# Editing a minibinder against a bacterial GIY-YIG domain-containing protein

Target, a bacterial GIY-YIG domain-containing protein or possibly one domain of it: MAEQSWVVYLLKCGDNTLYCGVTNDLDRRLRQHNGEIKGGAKYTQARRPCELVYQEGCEDKSSAMKREYNLKQLSRIQKERLFERGA

Starting minibinder, 92 residues: GLSPEEIVERRKKKVKIAKRLVEKLIKGVLPEFEKYDGSDLNDMDDIIFDELKKRGVSKKEVLKKFDKLIKENPEKKKFLESDKKTFEMNPQ

Folding the sequences together gives this model.
């Protein structure tokens, strides 16, 4: 079995708003969000195309969900600093 | 997935946000959707329609409110159109 790699991620949507999520298959999740395969979220469906701007590996799902919560408390500017440093 | 406690807590957060947004929509005030992360607004249309149904406000009325907000706030047109599209796509 391939290593299960939980990540927390940020998308920048077509309307310039942000979407924070967690997943263990980021490539598949991005394709879902952008309508290449089924399973996307209604929020991102309405705001395609959505661009991956940040990702961060986490030890497990619980850690990823905790990090997701913390990222969602950040202001827009604070989130943008993550994009710029991660670039 | 999520534990039963995590599911309940996430739903409580969404209901709280939805009630605030409903109040602003009814008053014709800018609802500040961009204040929240997109994942917290995901499926929010369903919760908002449930709250609006209790108040006798139809989907058609909600879409008219977005049209008025767009006219009054042209600098926020892109955000408001994205929000409106979410409600348009809702089957209710």
């Amino acid at each position: 079995m391939a290593e299960q790699s939980w990540v927390v991620y940020l998308l920048k949507c077509g309307d310039n708003t942000l979407y924070c999520g967690v997943t263990n298959d980021l490539d598949r999740r991005l394709r879902q969000h952008n309508g290449e395969i089924k399973g996307g979220a209604k929020y991102t469906q309405a705001r395609r195309p959505c661009e991956l701007v940040y990702q961060e590996g986490c030890e497990d799902k619980s850690s990823a969900m905790k990090r997701e919560y913390n990222l969602k408390q950040l202001s827009r500017i604070q989130k943008e600093r993550l994009f710029e440093r991660g670039a | 997935g999520l534990s039963p406690e995590e599911i309940v807590e996430r739903r409580k957060k969404k209901v709280k946000i939805a009630k605030r947004l409903v109040e602003k929509l009814i008053k014709g005030v800018l609802p500040e959707f961009e204040k929240y992360d997109g994942s917290d607004l995901n499926d929010m249309d369903d919760i908002i329609f449930d709250e609006l149904k209790k108040r006798g406000v139809s989907k058609k009325e909600v879409l008219k409110k977005f049209d008025k907000l767009i006219k009054e706030n042209p600098e926020k047109k892109k955000f408001l159109e994205s929000d409106k599209k979410t409600f348009e796509m809702n089957p209710q």

The site includes a target strand running from Thr17 to Cys20, loop residues Gly14, Asp15 and Arg47, and helical residues such as Lys42, Tyr43, Lys72 and Lys79. It offers exposed backbone, aromatic rings and plenty of positive charge. The starting binder meets it mainly with its acidic helix 2, the loop just before that helix, and helix 4.

Every structure and every verdict on binding here comes from computation, with nothing measured. Each step applies script-chosen edits to the current lead, the best design up to that point.

## The strand-facing segment and its flanks

Step 1 is L2T/D37T, both in binder loops. Leu2 rests against target Met65. Asp37 lies against target Tyr19, Cys20 and Lys72, hydrogen-bonds to the Cys20 backbone and forms a salt bridge with Lys79. The prediction is that the pair probably leaves the binder holding the target less tightly, and it is dropped. The variant cannot be placed reliably on the target. Losing the charge that pairs with Lys79 is a plausible cause, though the two edits are not separated.

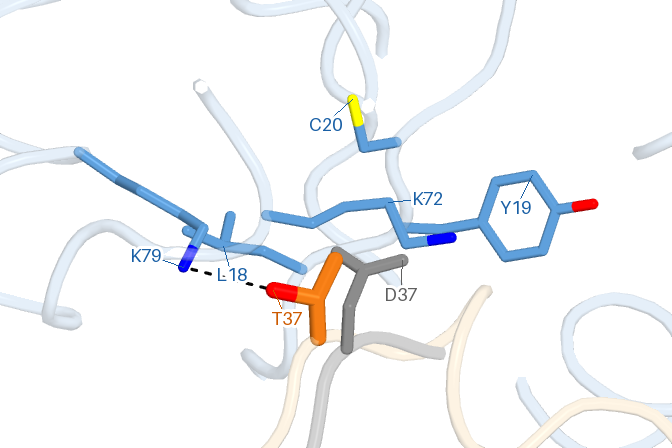
D37T beside target Leu18, Tyr19, Cys20, Lys72 and Lys79, with the old side chain gray, the new one orange and target residues blue. Only one of the repeated predictions is pictured each time, with dashes for its possible hydrogen bonds; the description keeps to bonds found in a majority of the models.

Step 2 is L21F/K78Y. Binder Leu21, in helix 1, has no lasting contact with the target, while Lys78, in helix 4, hydrogen-bonds to the backbone of target Gly14 and leans on Asp15. Should these edits be made, recognition of the target is expected to deteriorate sharply, so the starting design stays. No dependable binding geometry emerges. Tyrosine removes a positive charge beside an acidic target residue, and phenylalanine might disturb the binder's own packing.

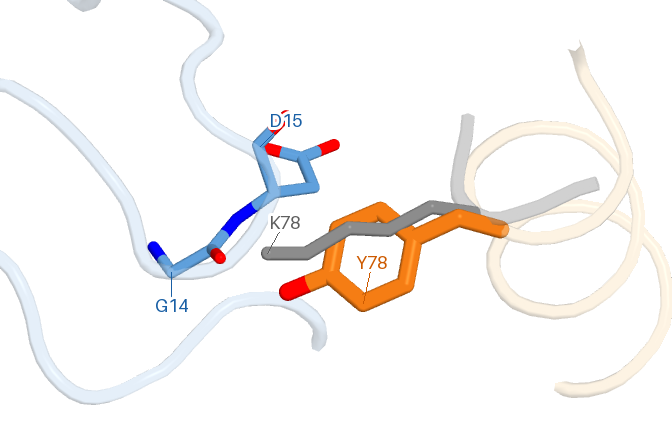
K78Y, laid onto the earlier design's pose, with target Gly14 and Asp15.

Step 3 is S39L/L41M, in helix 2. Binder Ser39 sits against target Tyr19 and hydrogen-bonds to the Cys20 backbone and to Lys72, while binder Leu41 touches target Tyr43. Given these edits, predicted binding drops steeply, and neither is kept. The model settles on no clear complex. Leucine is bulkier than serine and has no hydroxyl to hydrogen-bond with, which may explain the loss, although the methionine could contribute.

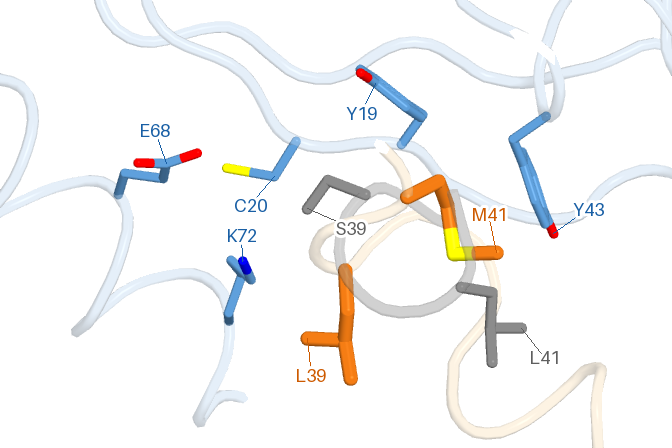
S39L/L41M, laid onto the earlier design's pose, with target Tyr19, Cys20, Tyr43, Glu68 and Lys72.

## Around target Lys42

Step 4 is N42T. Binder Asn42, in helix 2, hydrogen-bonds to the backbone of target Lys42 and Tyr43 and nestles against that tyrosine. Set against the current lead, N42T is computed to be weaker and is discarded. Threonine keeps the bond to the Lys42 backbone but loses touch with Tyr43. The longer asparagine amide seems better able to span this stretch of backbone.

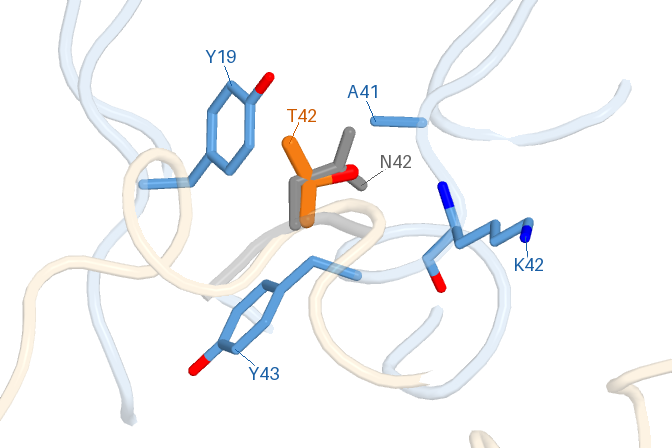
N42T with target Tyr19, Ala41, Lys42 and Tyr43.

Step 5 is N90R, near the end of helix 4, where binder Asn90 only grazes target Lys42. As modelled, the edit probably leaves the binder attached less tightly, and the current lead stands. Arg90 finds no steady partner. A positive side chain may be unwelcome near a target lysine, but the contacts show no direct repulsion.

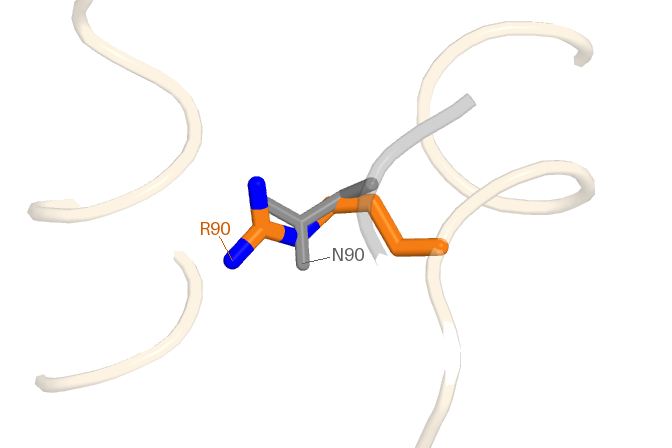
N90R, with the old binder laid onto the new pose and no target residue close enough to draw.

Step 6 is N42T/K78Y, changing the binder asparagine that holds target Lys42 and Tyr43 and the binder lysine that meets target Gly14 and Asp15. With both edits made, recognition is predicted to deteriorate badly, and the pair is set aside. Its placement on the target is uncertain. The loss exceeds that of N42T alone, which suggests that K78Y does harm of its own.

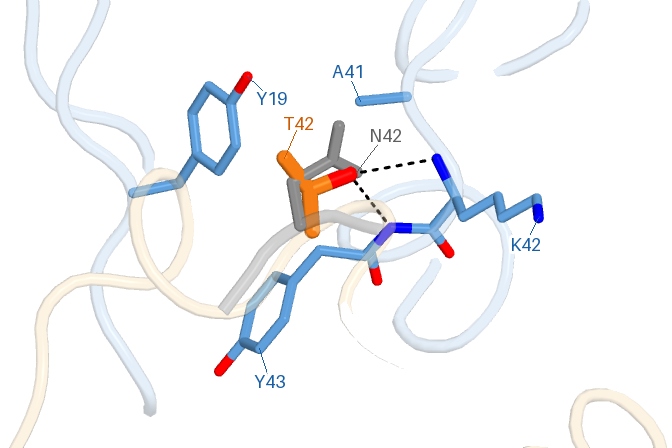
The N42T edit of this pair, with target Tyr19, Ala41, Lys42 and Tyr43.

Step 7 is N90H, again at the binder asparagine that brushes target Lys42. Given this edit, computed binding rises, and N90H enters the current lead. His90 also only brushes Lys42, so the contacts do not explain the gain. A compact, mostly neutral ring may suit this edge better than the charged arginine does.

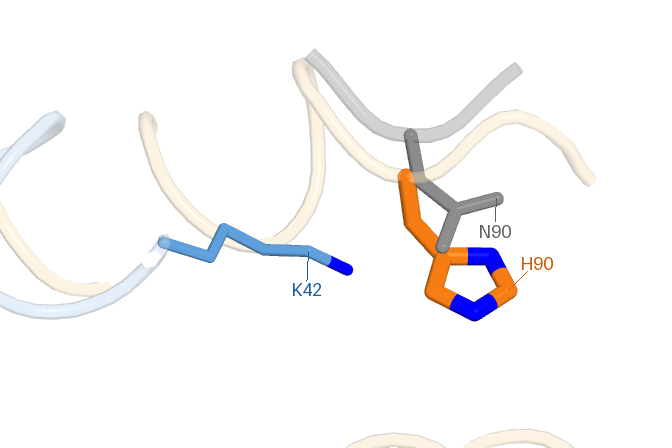
N90H with target Lys42.

## The Asp15 loop, the adjoining strand and Arg47

Step 8 is K78N/H90F. Binder Lys78 engages target Gly14 and Asp15, and binder His90 lightly touches target Lys42. Compared with the current lead, the pair is predicted to be much weaker and is not kept. Asn78 loses the backbone hydrogen bond and scarcely reaches Asp15, while Phe90 makes no lasting contact. A shorter, uncharged residue at 78 plausibly loosens the hold on the loop, but the loss of histidine may matter too.

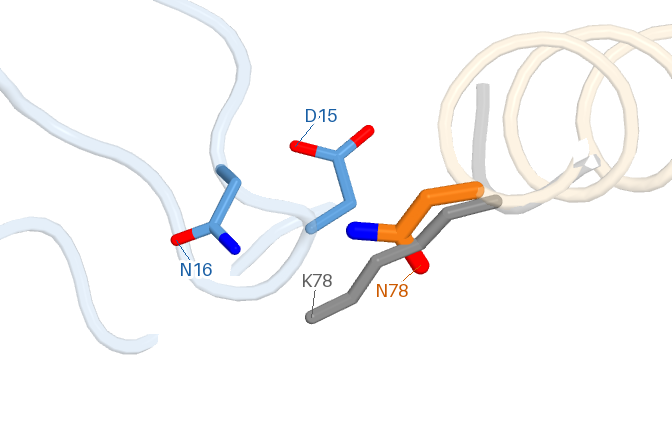
K78N, with the old binder laid onto the new pose, near target Asp15 and Asn16.

Step 9 is E34K/S39P. Binder Glu34, in a loop, skims target Thr17, and binder Ser39 touches target Tyr19 while hydrogen-bonding to Cys20 and Lys72. These edits probably leave the binder gripping far less tightly, by the prediction, so the current lead is unchanged. No trustworthy pose results. Proline has neither a hydroxyl nor a backbone NH to offer, and the new lysine adds positive charge facing a basic site. Either could be responsible.

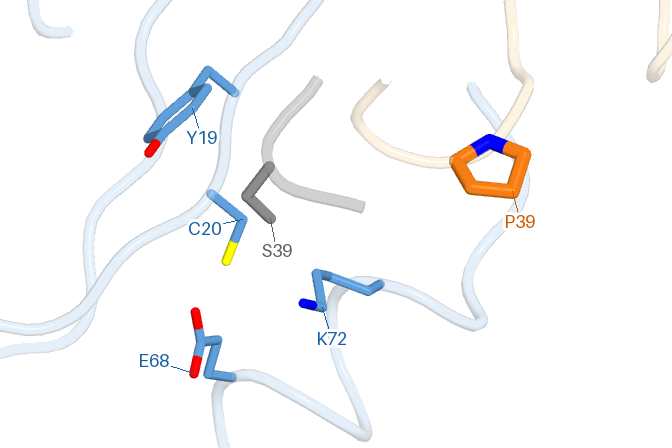
S39P, laid onto the earlier design's pose, with target Tyr19, Cys20, Glu68 and Lys72.

Step 10 is K78R/F79W, in helix 4. Binder Lys78 contacts target Gly14 and Asp15, and its neighbor Phe79 lies over target Asp15 and Thr17. Should both be changed, modelled recognition deteriorates, and the pair is dropped. Arg78 still touches Asp15 but loses the Gly14 bond. Trp79 rests on Asp15 and bonds to its backbone but leaves Thr17. Elsewhere, binder Asp46 gains a salt bridge with target Lys42. The larger side chains may fit the loop less well, even with the charge at 78 preserved.

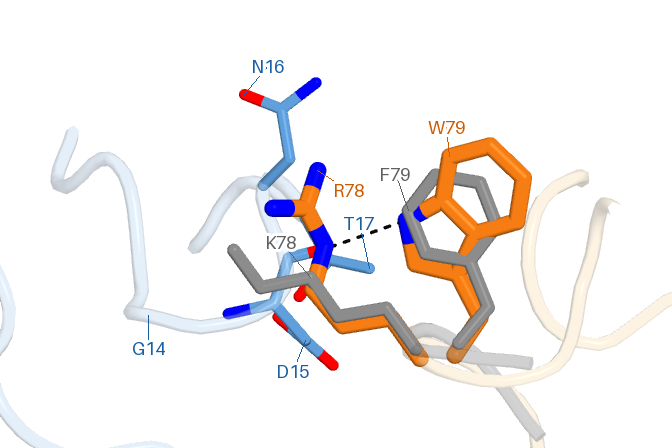
K78R/F79W with target Gly14, Asp15, Asn16 and Thr17.

Step 11 is F79P/D83Y, also in helix 4. Binder Phe79 covers target Asp15 and Thr17, and binder Asp83 forms a salt bridge with target Arg47. Given the pair, predicted binding rises, and both edits join N90H in the current lead. Pro79 and Tyr83 make only glancing contact with those same partners, and the salt bridge to target Lys42 passes from binder Asp45 to Asp46. These thinner contacts do not account for the gain. Proline might reshape the helix, but neither edit can be credited alone.

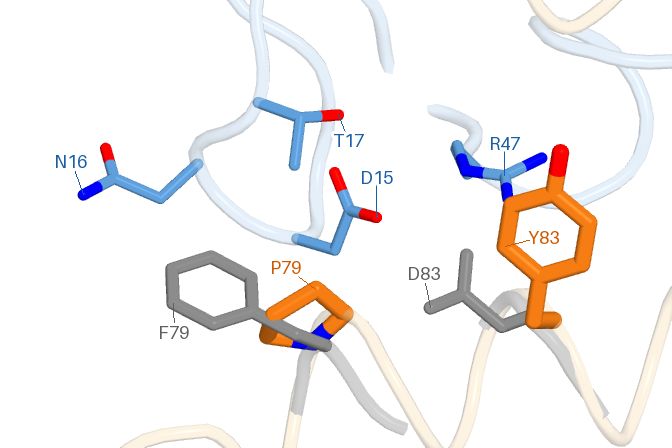
F79P/D83Y with target Asp15, Asn16, Thr17 and Arg47.

Step 12 is D45Y, in helix 2, where binder Asp45 now has no regular target partner. Against the current lead, D45Y is computed to be stronger and is carried forward. Tyr45 lies against target Lys42 and Tyr43 and hydrogen-bonds to Arg47. Binder Tyr83 also settles onto Arg47, while binder Asp46 loses its bridge to Lys42. Tyrosine likely suits this patch because its ring can cover aromatic and aliphatic surface while its hydroxyl reaches the arginine.

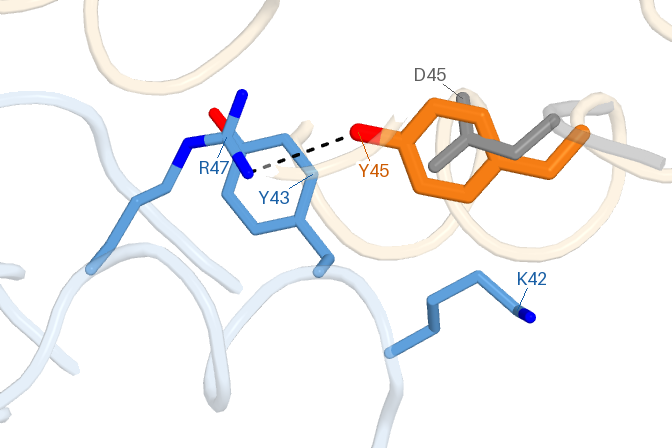
D45Y with target Lys42, Tyr43 and Arg47.

## Helix 2 and the loop before it

Step 13 is D43E. Binder Asp43, paired with target Lys42 at the start, has no steady contact in the current lead. The edit probably leaves the modelled binder holding about as tightly, and it is not adopted. Glu43 reaches target Lys72 to form a salt bridge, and binder Asp46 regains its bridge to Lys42. Such ion pairs may barely repay the cost of shedding water and ordering flexible side chains.

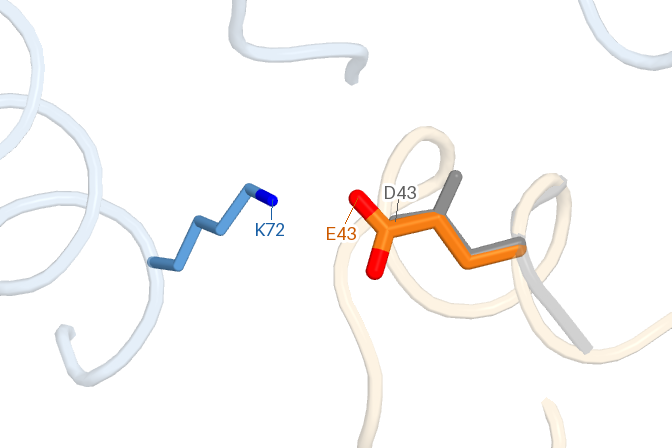
D43E with target Lys72.

Step 14 is S39Y, at the binder serine that meets target Tyr19, the Cys20 backbone and Lys72. Should this edit be made, recognition is expected to deteriorate severely, so serine stays. The variant has no well-defined position on the target. This time the change at 39 is isolated, and it agrees with the leucine and proline variants in suggesting a need for a small polar residue. Tyrosine has a hydroxyl, but presumably carries it too far out on too large a ring.

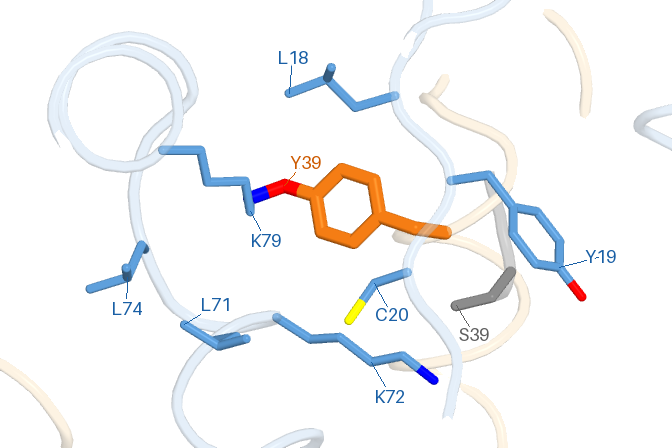
S39Y with nearby target residues, including Tyr19, Cys20, Lys72 and Lys79.

Step 15 is V29E, at a binder loop residue with no persistent target contact. Given this edit, predicted binding stays about level, and the current lead keeps valine. Glu29 finds no partner either. Extra negative charge apparently offers little at a distance from the target's lysines.

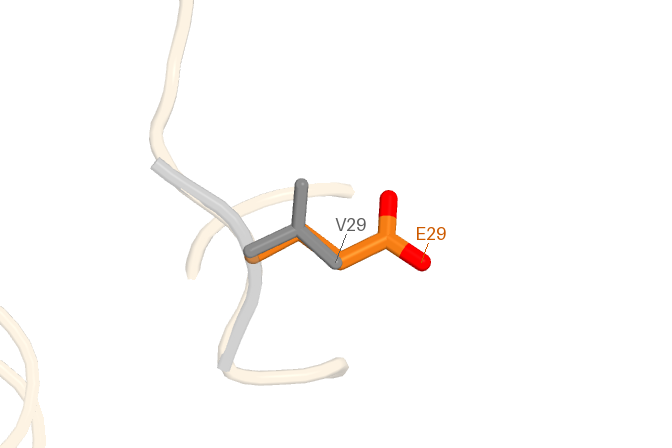
V29E, with no target residue close enough to draw.

Step 16 is D37S. Binder Asp37 touches target Tyr19, Cys20 and Lys72, bonds to the Cys20 backbone and pairs with Lys79. Beside the current lead, D37S is predicted to be far weaker and is rejected. Ser37 retains only the contact with Lys72. Together with the earlier threonine variant, this suggests that a short, neutral hydroxyl side chain cannot replace the reach and charge of aspartate here.

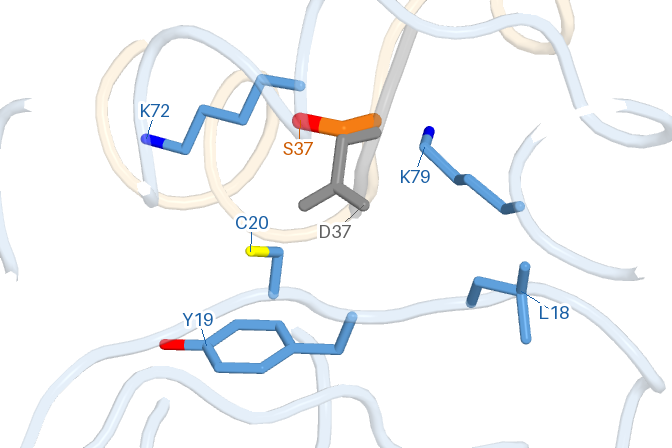
D37S with target Leu18, Tyr19, Cys20, Lys72 and Lys79.

## Helix 1 and the chain ends

Step 17 is K12E, reversing the charge of a binder helix 1 residue that does not engage the target. The calculation suggests that this probably leaves binding about as tight as before, and lysine is retained. Glu12 makes no steady contact, although binder Asp46 again pairs with target Lys42. That bridge comes and goes across gains, losses and ties, so it seems a poor guide to the outcome.

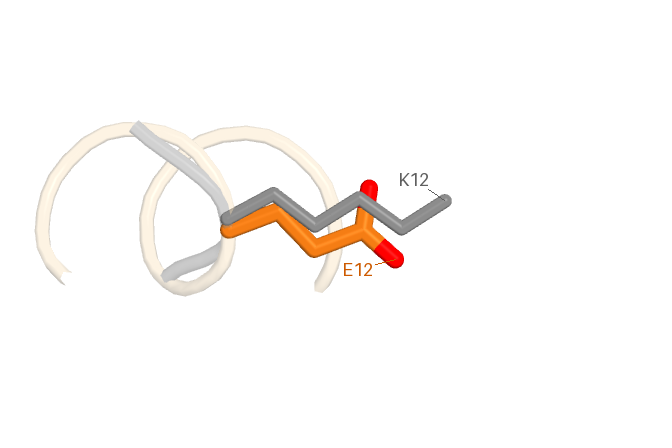
K12E, with no target residue near enough to be shown.

Step 18 is K13R. Binder Lys13, in helix 1, starts out near the like-charged target Lys72 but has no stable contact in the current lead. If the edit is made, recognition is predicted to continue essentially unaltered, and the current lead stands. Arg13 just reaches target Tyr69, probably too lightly to matter.

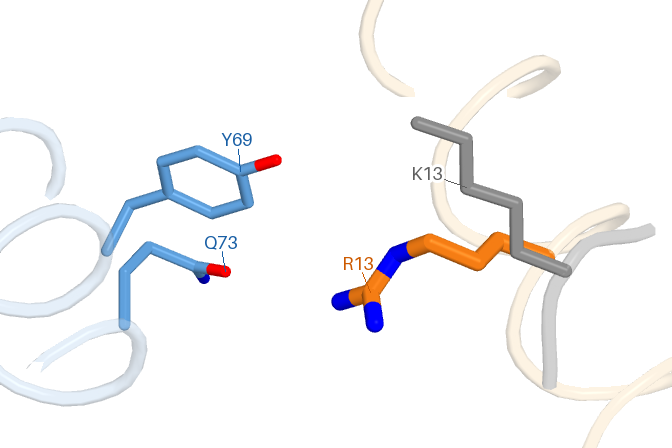
K13R with target Tyr69 and Gln73.

Step 19 is L2P/P91W, in the loops at opposite ends of the binder, where neither Leu2 nor Pro91 now holds on to the target. Given these edits, computed binding rises, and both are kept. Pro2 grazes target Met65, and Trp91 has no steady partner. Binder His90, however, now rests against target Lys42 and hydrogen-bonds to Gln45. Replacing the neighboring proline may let the end of helix 4 sit closer, but the contribution of each edit is unresolved.

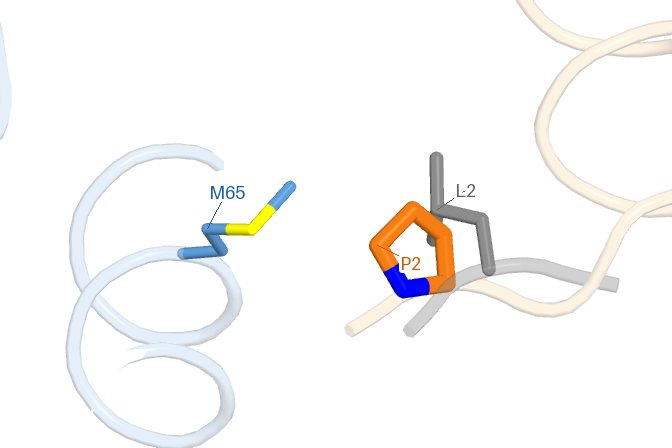
L2P with target Met65.

## The whole interface

The best design overall carries L2P/D45Y/F79P/D83Y/N90H/P91W. It is predicted to bind far better than the starting design, and its interface is modelled with confidence.

Final sequence: GPSPEEIVERRKKKVKIAKRLVEKLIKGVLPEFEKYDGSDLNDMYDIIFDELKKRGVSKKEVLKKFDKLIKENPEKKKPLESYKKTFEMHWQ

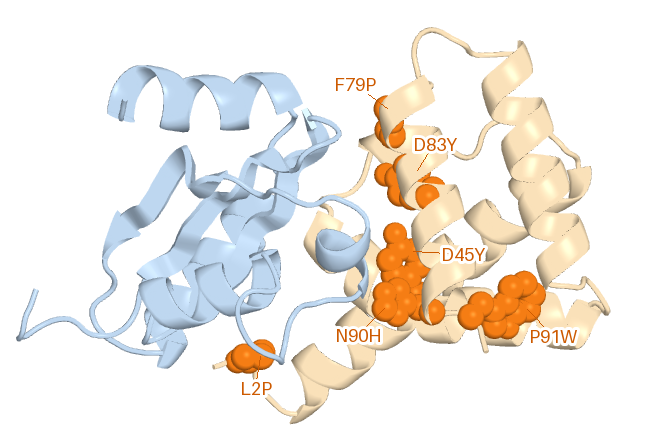
The final complex, with the target pale blue, the binder pale orange and side chains that differ from the start as orange spheres.

The predictions favor a binder that fits closely along the target strand. Binder Asp37 supplies a carboxylate for target Lys79, binder Gly38 bonds backbone to backbone with target Leu18, and the small, polar Ser39 joins Asp37 in bonding to the target's Cys20 backbone. Next to these, binder Asp40 pairs with target Lys72, although neither it nor Gly38 is varied here.

Around target Lys42, Tyr43 and Arg47, they favor a mix of hydrogen bonding and packing: an amide at binder position 42 and a tyrosine at 45, alongside Leu41. On helix 4, they favor lysine at 78, facing target Asp15, and histidine at 90, facing target Lys42 and Gln45. The evidence for position 78 comes only from paired edits. Binder Ser82, Tyr83 and Thr86 gather around target Arg47, and binder Lys85 and Met89 cover target Ala46. F79P/D83Y and L2P/P91W are supported only as pairs.

The predictions argue against trading the carboxylate at binder position 37 for a hydroxyl, putting bulk or proline at 39, shortening 42 to threonine, replacing Lys78, or placing arginine at 90. Although the site is rich in positive charge, acids added away from it and extra salt bridges from positions 43 and 46 bring no predicted gain in themselves. The favored design preserves the close polar fit to the target backbone and adds polar aromatic side chains beside it.